A lone tryptophan, set in a helix near the end of the chain, marks this site on the lambda phage DNA excisionase Xis from Shewanella. Around it lie aliphatic side chains, acidic loops and a polar tail. The binder is a nanobody, numbered sequentially along its chain.

Target, possibly one domain of the protein: MFQQEIEAMQGKVVQQFFSPAQLAKALGIGTTKLYQLFKLEDFPKPTTNPHFKNKYNFQEVKAWIYENEQ

Starting nanobody: QVQLQESGGGLVQAGGSLRLSCAASGTDFSRSHLGWYRQAPGKERELVASISSLGRTNYADSVKGRFTISRDNAKNTVYLQMNSLKPEDTAVYYCAVRILIIRGGGAIYEYWGQGTQVTVSS

Modelled complex:
């Protein structure tokens, strides 16, 4: 369970859109490994919302990891 | 350790069909992300189709509506049904298994078969 999930279950306000650096930190992996994930054909793409340029929806990334992680 | 064996390739006329199979040993397909890739002469290898452990599929735009990926976890086998074949589909087709370990430092392992030739004549 990711720390963001724990905080949400506790009723805390949690960040929804993450930069690549923030995403690597939240997943507990290095930036190099994160960029390898970005190259996967089925990895969630950055949001198209212009107010969150180059940001990832953490709920989409979490759902993807849950489906794909062994 | 992990071994993948493709079969079902061959020569077929445009408009025809082929079914590719890939059998695996050394890993449990039921929890694996599976894919078919292809490489034509002078081109980079590209994704054709993939299927997640939960059955979610993804297709290259060029094959949507013509190709279908499926899995048979009991036989540890993934399939690619290729219909309405075009000369542009001519390539070596590879099956691949992706194993992803995010929690624990992040690791991505890919295992590839040797490939099977598909040739579509006009």
């Amino acid at each position: 369970m990711f720390q963001q999930e724990i905080e949400a279950m506790q009723g805390k306000v949690v960040q929804q859109f993450f930069s690549p650096a923030q995403l690597a930190k939240a997943l507990g992996i290095g930036t190099t490994k994160l960029y390898q994930l970005f190259k996967l054909e089925d990895f969630p793409k950055p949001t198209t919302n212009p107010h969150f340029k180059n940001k990832y929806n953490f709920q989409e990334v979490k759902a993807w990891i849950y489906e794909n992680e062994q | 350790q992990v071994q993948l064996q493709e079969s079902g390739g061959g020569l077929v006329q445009a408009g025809g069909s082929l079914r590719l199979s890939c059998a695996a040993s050394g890993t449990d397909f039921s929890r694996s992300h599976l894919g078919w890739y292809r490489q034509a002469p002078g081109k980079e290898r590209e994704l054709v189709a993939s299927i997640s452990s939960l059955g979610r599929t993804n297709y290259a735009d060029s094959v949507k509506g013509r190709f279908t990926i499926s899995r048979d976890n009991a036989k540890n086998t993934v399939y690619l049904q290729m219909n309405s074949l075009k000369p542009e589909d001519t390539a070596v087709y590879y099956c691949a298994v992706r194993i992803l370990i995010i929690r624990g430092g992040g690791a991505i392992y890919e295992y590839w078969g040797q490939g099977t030739q598909v040739t579509v004549s006009s």

All structures and effects on binding here are computed, and none is measured. Each trial makes replacements in the nanobody and is compared with the baseline, the best design up to that point. At the outset, CDR1 meets the target's D42 and Q70, CDR2 faces its E67, and CDR3 runs past its tryptophan, W64, toward L37.

## Trial 1: positions 33, 100 and 105

We begin with H33Y in CDR1, plus L100S and G105Q in CDR3. H33 hydrogen-bonds to the target's D42, L100 rests against its W64 and N68 while pairing backbones with Q70, and G105 grazes I29 and K33.

The variant is predicted to behave as a compromised binder, so the baseline stays. It has no reliable pose to inspect. Serine cannot cover a tryptophan as leucine does, though either other replacement may contribute.

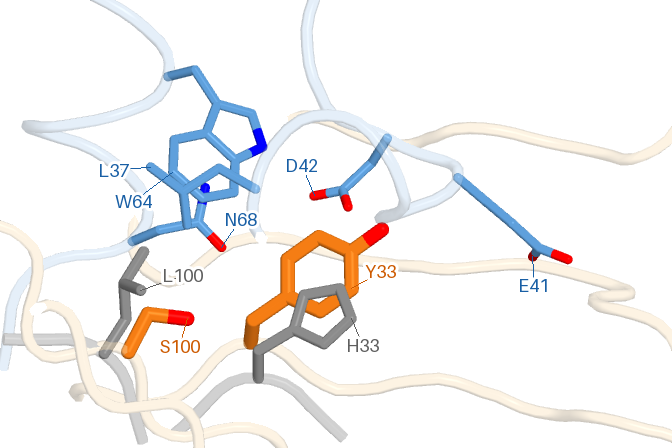
L100S and H33Y near the target's D42, W64 and N68, with old side chains gray, new ones orange and target residues blue. Each close-up shows one of several predicted models, with close polar atoms joined by dashes; a bond that most other predictions lack is treated as absent in the text.

## Trial 2: positions 52 and 106

S52N changes a CDR2 serine hydrogen-bonded to the target's E67. G106Y changes a CDR3 glycine that only brushes the target's I29 and K33.

The variant's predicted binding far outperforms the baseline, and both replacements are carried forward. Y106 lies against the target's K33, Q36 and L37, hydrogen-bonding to Q36 and the K33 backbone and taking over surface from the binder's I108. N52 makes only light contact. The tyrosine, whose ring and hydroxyl suit this partly polar helix, is the likelier cause, although it is not tested alone.

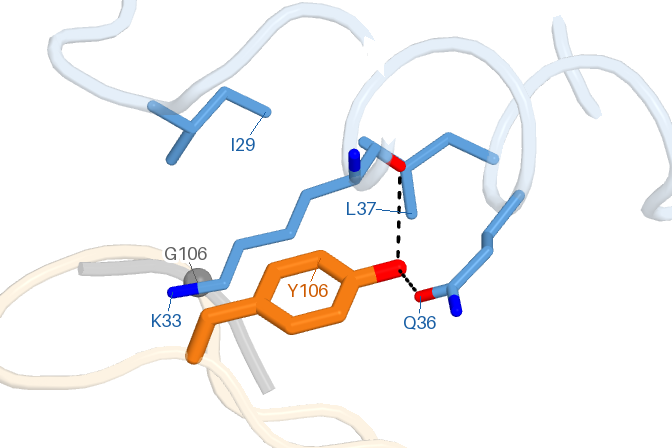
G106Y beside the target's I29, K33, Q36 and L37.

## Trial 3: positions 32 and 100

S32L alters a CDR1 serine now just within reach of the target's Q70. With it comes L100S, at the leucine against the target's W64 and N68.

Predicted binding is severely impaired, and neither is kept. Again no dependable pose emerges. L100S is common to both setbacks, which suggests that W64 needs nonpolar cover.

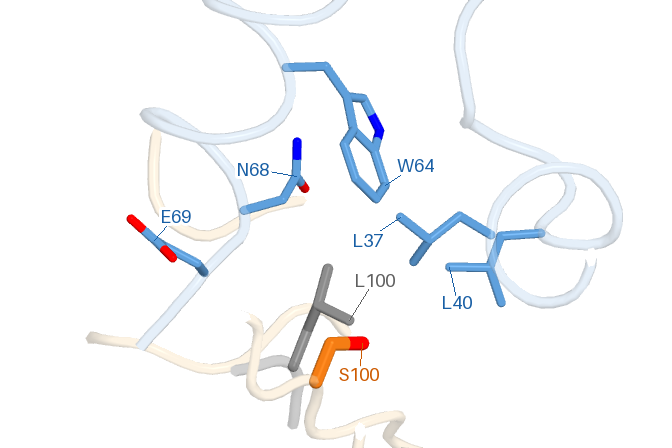
L100S near the target's L37, W64 and N68, with the variant laid onto the baseline pose.

## Trial 4: positions 32 and 106

S32G removes the small side chain beside the target's Q70. Y106L replaces the ring that lies along the target's K33, Q36 and L37.

This variant is modelled as a badly compromised binder, and the baseline holds. L106 reaches the target's I29, K33 and L37 but loses Q36, while the binder's R103 lets go of E69. G32 still skims Q70. Nonpolar bulk seems an incomplete substitute for tyrosine, though glycine could also loosen CDR1.

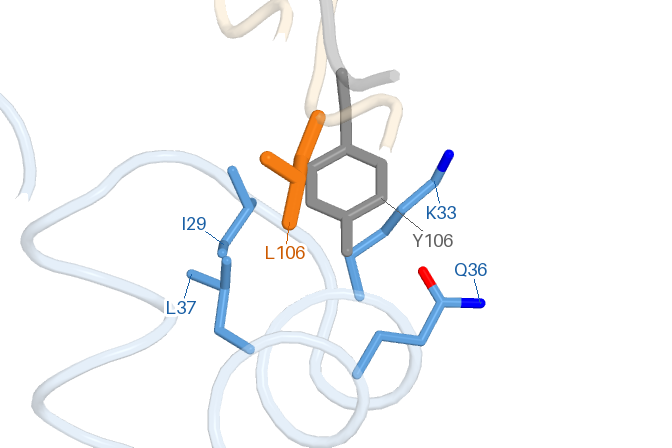
Y106L with the target's I29, K33, Q36 and L37.

## Trial 5: positions 56 and 102

R56G removes a CDR2 arginine salt-bridged to the target's E67. I102F enlarges a CDR3 residue seated against the target's L37 and I65.

In the prediction, the variant underperforms the baseline and is dropped. G56 makes no lasting contact. F102 keeps the target's I65 and trades L37 for F2, L27 and I29, while the binder's R103 loses E69. Either the missing charge or a CDR3 displaced by the ring could be responsible.

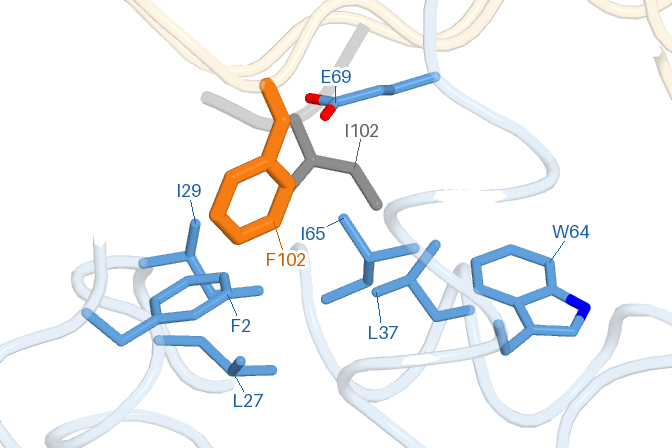
I102F among the target's F2, L27, I29, L37 and I65.

## Trial 6: positions 32 and 108

S32T and I108L are conservative replacements at the rim. S32 grazes the target's Q70, and I108, in CDR3, grazes its L37 and L40.

Computed binding is essentially preserved, and the baseline is unchanged. T32 remains at the edge of Q70 and L108 at the edge of L40, with some reshuffling around the binder's L100 and Y106. Such peripheral positions apparently tolerate similar side chains.

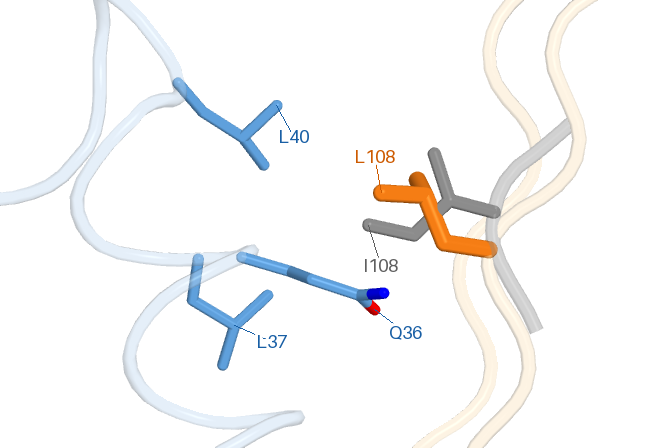
I108L near the target's Q36, L37 and L40.

## Trial 7: positions 31, 58 and 99

R31Y, N58T and I99L put a replacement in each CDR. R31 and I99 lean on the target's Q70, and N58 hydrogen-bonds to the backbone of its E41.

The variant is expected to be a poorer binder, and none of these is retained. L99 keeps the Q70 contact, but Y31 nearly loses it, and T58 merely brushes the target's D42. A looser hold on the tail or the acidic loop may explain the decline.

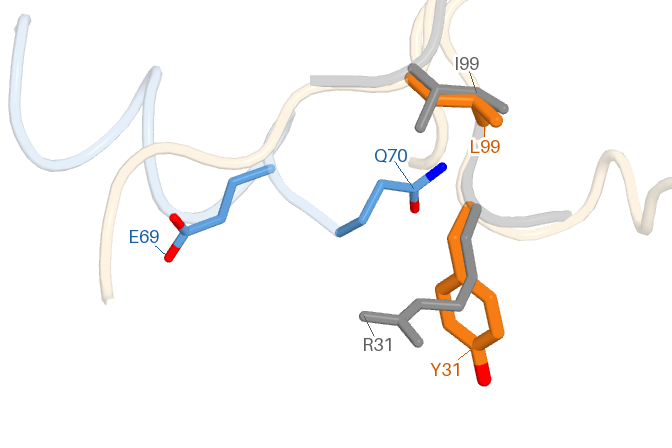
R31Y and I99L beside the target's E69 and Q70.

## Trial 8: positions 32 and 54

S32L returns, paired with L54Y in CDR2. S32 makes glancing contact with the target's Q70, and L54 sits against its E67.

The variant's modelled binding outperforms the baseline, and both replacements stay. L32 now presses against Q70, while Y54 maintains the E67 contact. Larger side chains may bury more of these exposed residues, though their shares cannot be separated. Since L32 is acceptable here, L100S looks the likelier culprit in trial 3.

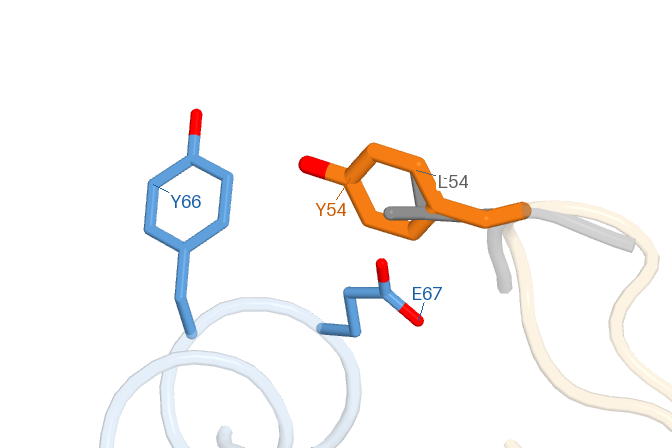
L54Y next to the target's Y66 and E67.

## Trial 9: positions 56 and 102

R56H replaces the salt-bridge partner of the target's E67. I102Y replaces the isoleucine that contacts the target's L37 and I65 and hydrogen-bonds to E69 through its backbone.

Binding is predicted to be heavily impaired, so we keep the baseline. The nanobody cannot be placed with confidence. Histidine is short and mostly neutral, and tyrosine may crowd a nonpolar seat, but as in trial 5 the two effects are entangled.

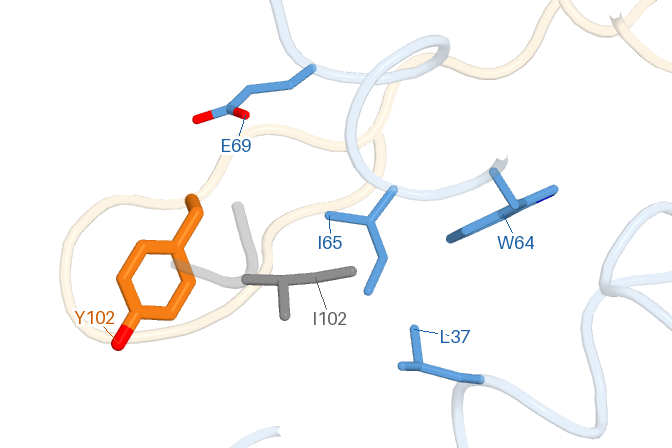
I102Y near the target's L37, W64, I65 and E69.

## Trial 10: positions 101, 105 and 110

I101V, G105H and E110I all fall in CDR3. I101 skims the target's E69 and Q70, while G105 and E110 have no persistent partner on the target.

The variant is predicted to behave as an improved binder and becomes the baseline. The new side chains add no contacts. Elsewhere, the binder's H33 and S50 gain hydrogen bonds to the target's E41, and N58 trades its bond to the E41 backbone for packing. The cause appears indirect, perhaps a change in loop shape or less negative charge near an acidic site.

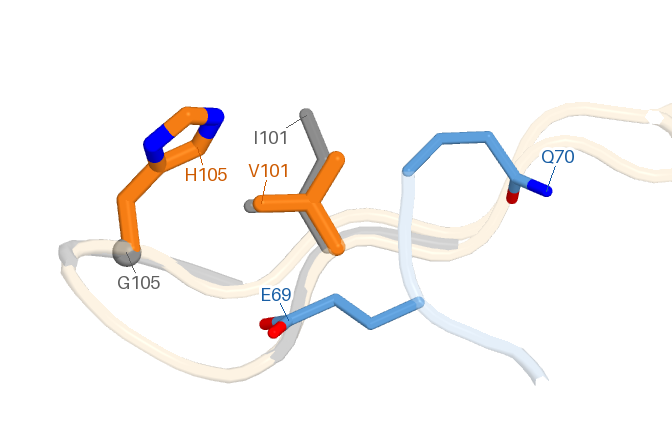
I101V and G105H, with the target's E69 and Q70.

## Trial 11: positions 56 and 106

R56I removes the charge paired with the target's E67. Y106G restores glycine where the ring now spans the target's I29, K33, Q36 and L37.

Predicted binding falls far short of the baseline, and the variant is discarded. I56 still touches E67 without a salt bridge, and G106 retains only a backbone hydrogen bond to K33. The binder's H33 and S50 also lose their bonds to the target's E41. Both replacements strip away interactions, so both plausibly contribute.

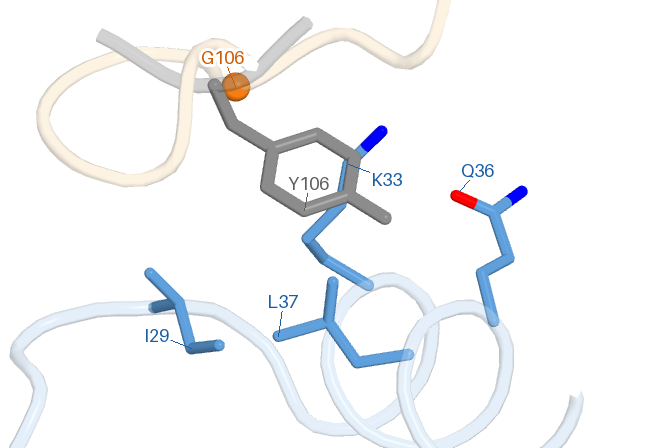
Y106G beside the target's I29, K33, Q36 and L37.

## Trial 12: positions 52, 100 and 101

Next come N52Q, L100R and V101S. N52 now hydrogen-bonds to the target's N68, L100 covers its W64 and N68 and bonds to Q70 through the backbone, and V101 grazes the tail.

Modelled binding is sharply impaired, leaving the baseline in place. The pose shifts: R100 forms salt bridges with the target's D42 and E67, Q52 bonds to the same pair, and S101 loses contact. The backbone bonds from binder positions 31 and 100 to Q70 disappear. The new charge pairs apparently cannot make up for losing the original fit.

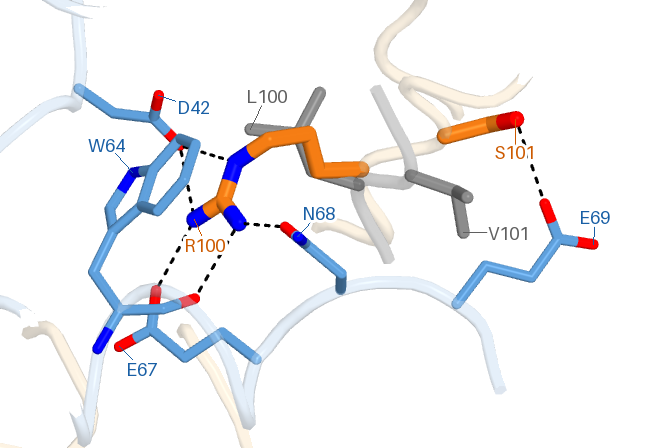
L100R and V101S near the target's D42, W64, E67 and N68, with the old binder laid onto the new pose.

## Trial 13: positions 52 and 106

N52D puts a charge on the residue bonded to the target's N68. Y106I replaces the tyrosine bonded to the target's Q36 and K33 backbone.

The computed result is a compromised binder, and neither replacement survives. D52 has no stable contact, perhaps being repelled by the nearby acids. I106 retains the target's I29, K33 and L37 but neither hydrogen bond, much as leucine lost Q36 earlier.

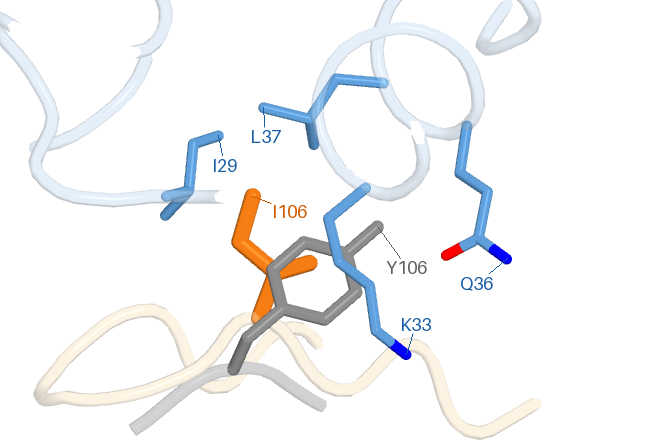
Y106I with the target's I29, K33, Q36 and L37.

## Trial 14: positions 98, 106 and 108

R98L, Y106I and I108S are combined in CDR3. R98 lies against the target's L40 and forms salt bridges with E41 and D42. Y106 covers the helix around the target's Q36, which I108 lightly touches.

The variant's predicted binding greatly underperforms the baseline, which stands. No trustworthy pose results. Y106I still allowed one in trial 13, so losing the arginine's charge is a reasonable suspect, with I108S possibly adding to it.

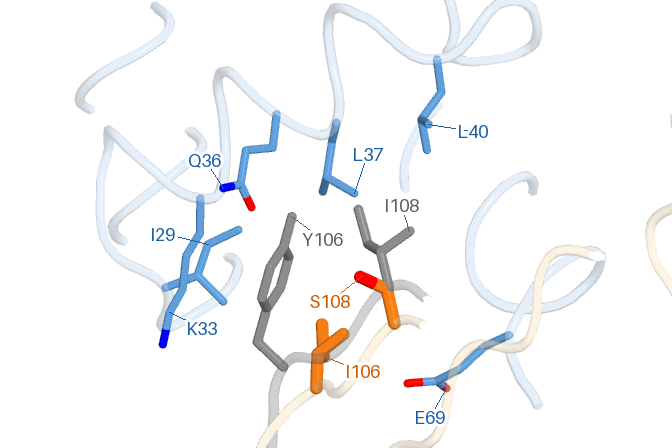
Y106I and I108S near the target's K33, Q36, L37 and L40, with the variant laid onto the baseline pose.

## Trial 15: positions 56 and 101

R56K swaps one basic residue for another at the salt bridge to the target's E67. V101I restores isoleucine at the edge of the target's E69 and Q70.

Expected binding is impaired, and the pair is set aside. K56 hardly reaches E67, while I101 stays peripheral. Arginine's longer reach and broad guanidinium group probably matter beyond charge alone, although the reversion may undo part of trial 10.

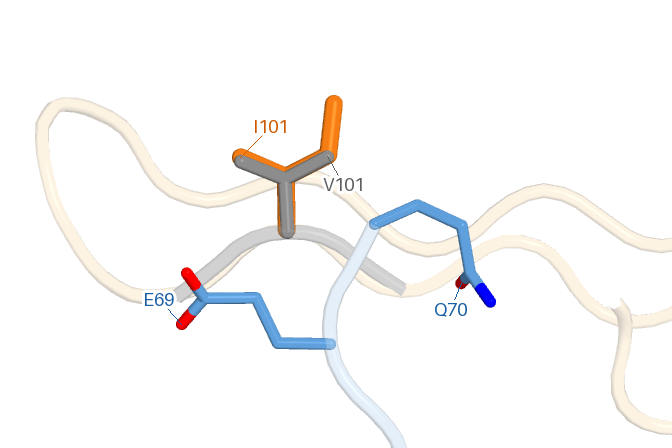
V101I beside the target's E69 and Q70.

## Trial 16: positions 50 and 103

S50Y enlarges a CDR2 serine hydrogen-bonded to the target's E41. R103T shortens a CDR3 arginine that contacts the target's F2 and I65 and forms a salt bridge with E69.

The variant is modelled as a much poorer binder and is not kept. Y50 settles against the target's D42, and the binder's H33, N58 and R98 lose their interactions with E41. T103 hydrogen-bonds to E69 but gives up the salt bridge and I65. The ring probably disrupts the E41 network, and threonine may cost something too.

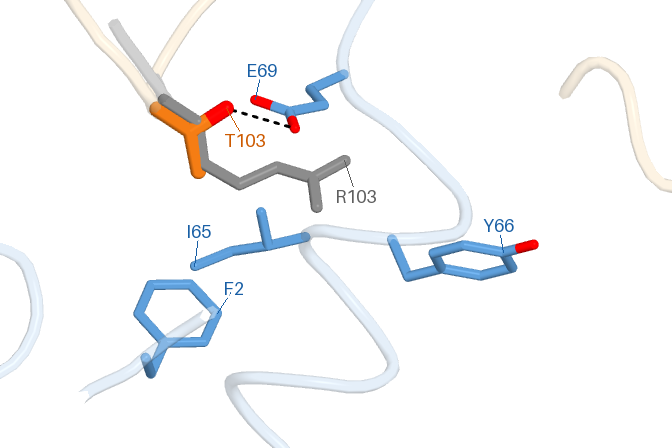
R103T near the target's F2, I65 and E69.

## Trial 17: positions 50, 100 and 108

S50V, L100T and I108T each introduce a beta-branched residue. S50 bonds to the target's E41, L100 covers its W64 and N68, and I108 skims its Q36, L37 and L40.

Predicted binding trails the baseline by a wide margin, so nothing is carried forward. The pose is too uncertain to read. Valine has no hydroxyl to offer E41, and threonine, like serine, may be too small and polar for W64.

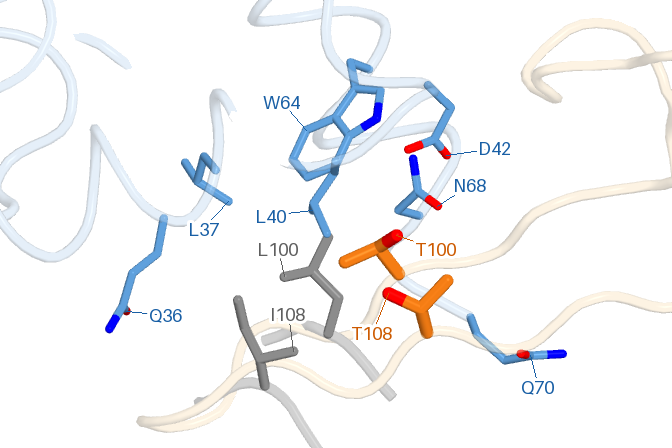
L100T and I108T near the target's L37, L40, W64 and N68.

## Trial 18: positions 98 and 101

R98H replaces the arginine that bridges the target's E41 and D42. V101T adds a hydroxyl at the fringe of the target's E69 and Q70.

Computed binding is strongly impaired, and the baseline remains. No convincing pose is found. Histidine lacks arginine's reach and dependable charge, which fits the R98L result, though V101T is not excluded.

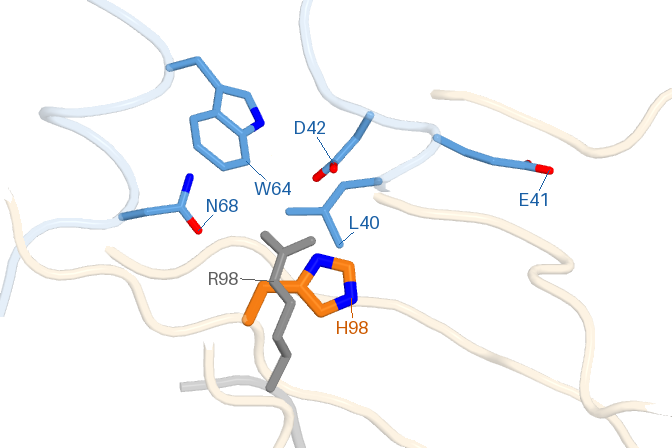
R98H near the target's L40, E41 and D42.

## What the target wants

The best design is that of trial 10, carrying S32L, S52N, L54Y, I101V, G105H, G106Y and E110I. It is predicted to bind far better than the starting nanobody, with moderate confidence in the modelled interface.

Final nanobody: QVQLQESGGGLVQAGGSLRLSCAASGTDFSRLHLGWYRQAPGKERELVASINSYGRTNYADSVKGRFTISRDNAKNTVYLQMNSLKPEDTAVYYCAVRILVIRGHYAIYIYWGQGTQVTVSS

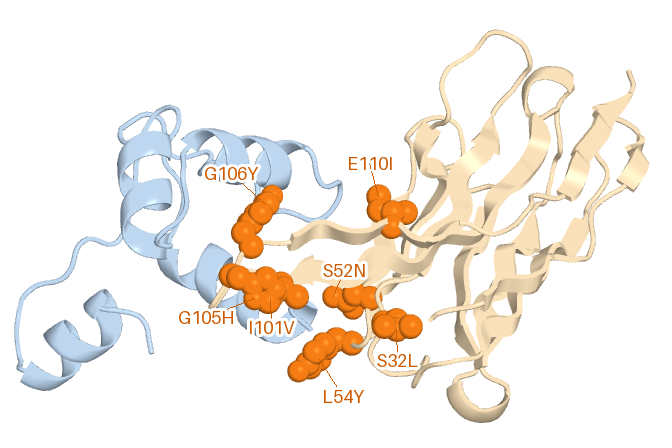
The final complex, with the target pale blue, the binder pale orange and side chains that differ from the start as orange spheres.

Because every trial combines replacements, preferences at single positions are inferences. The predictions favor an aliphatic center in CDR3, with L100 against the target's W64 and N68, I102 against its L37, W64 and I65, and the loop backbone bonded to its E69 and Q70. Beside this they favor tyrosine at binder position 106, covering the target's I29, K33, Q36 and L37 while supplying hydrogen bonds.

Around that center, they favor arginines for the target's acids: R98 for E41 and D42, R56 for E67 and R103 for E69. The binder's H33, S50, N52 and N58 provide compact polar partners for the target's E41, D42 and N68. At the rim, L32 and Y54 are favored as a pair, and position 108 accepts leucine or isoleucine.

The predictions argue against polar or charged residues at binder position 100, aromatic rings at 102, glycine or aliphatic substitutes at 106, tyrosine or valine at 50, and giving up the arginines at 56, 98 and 103.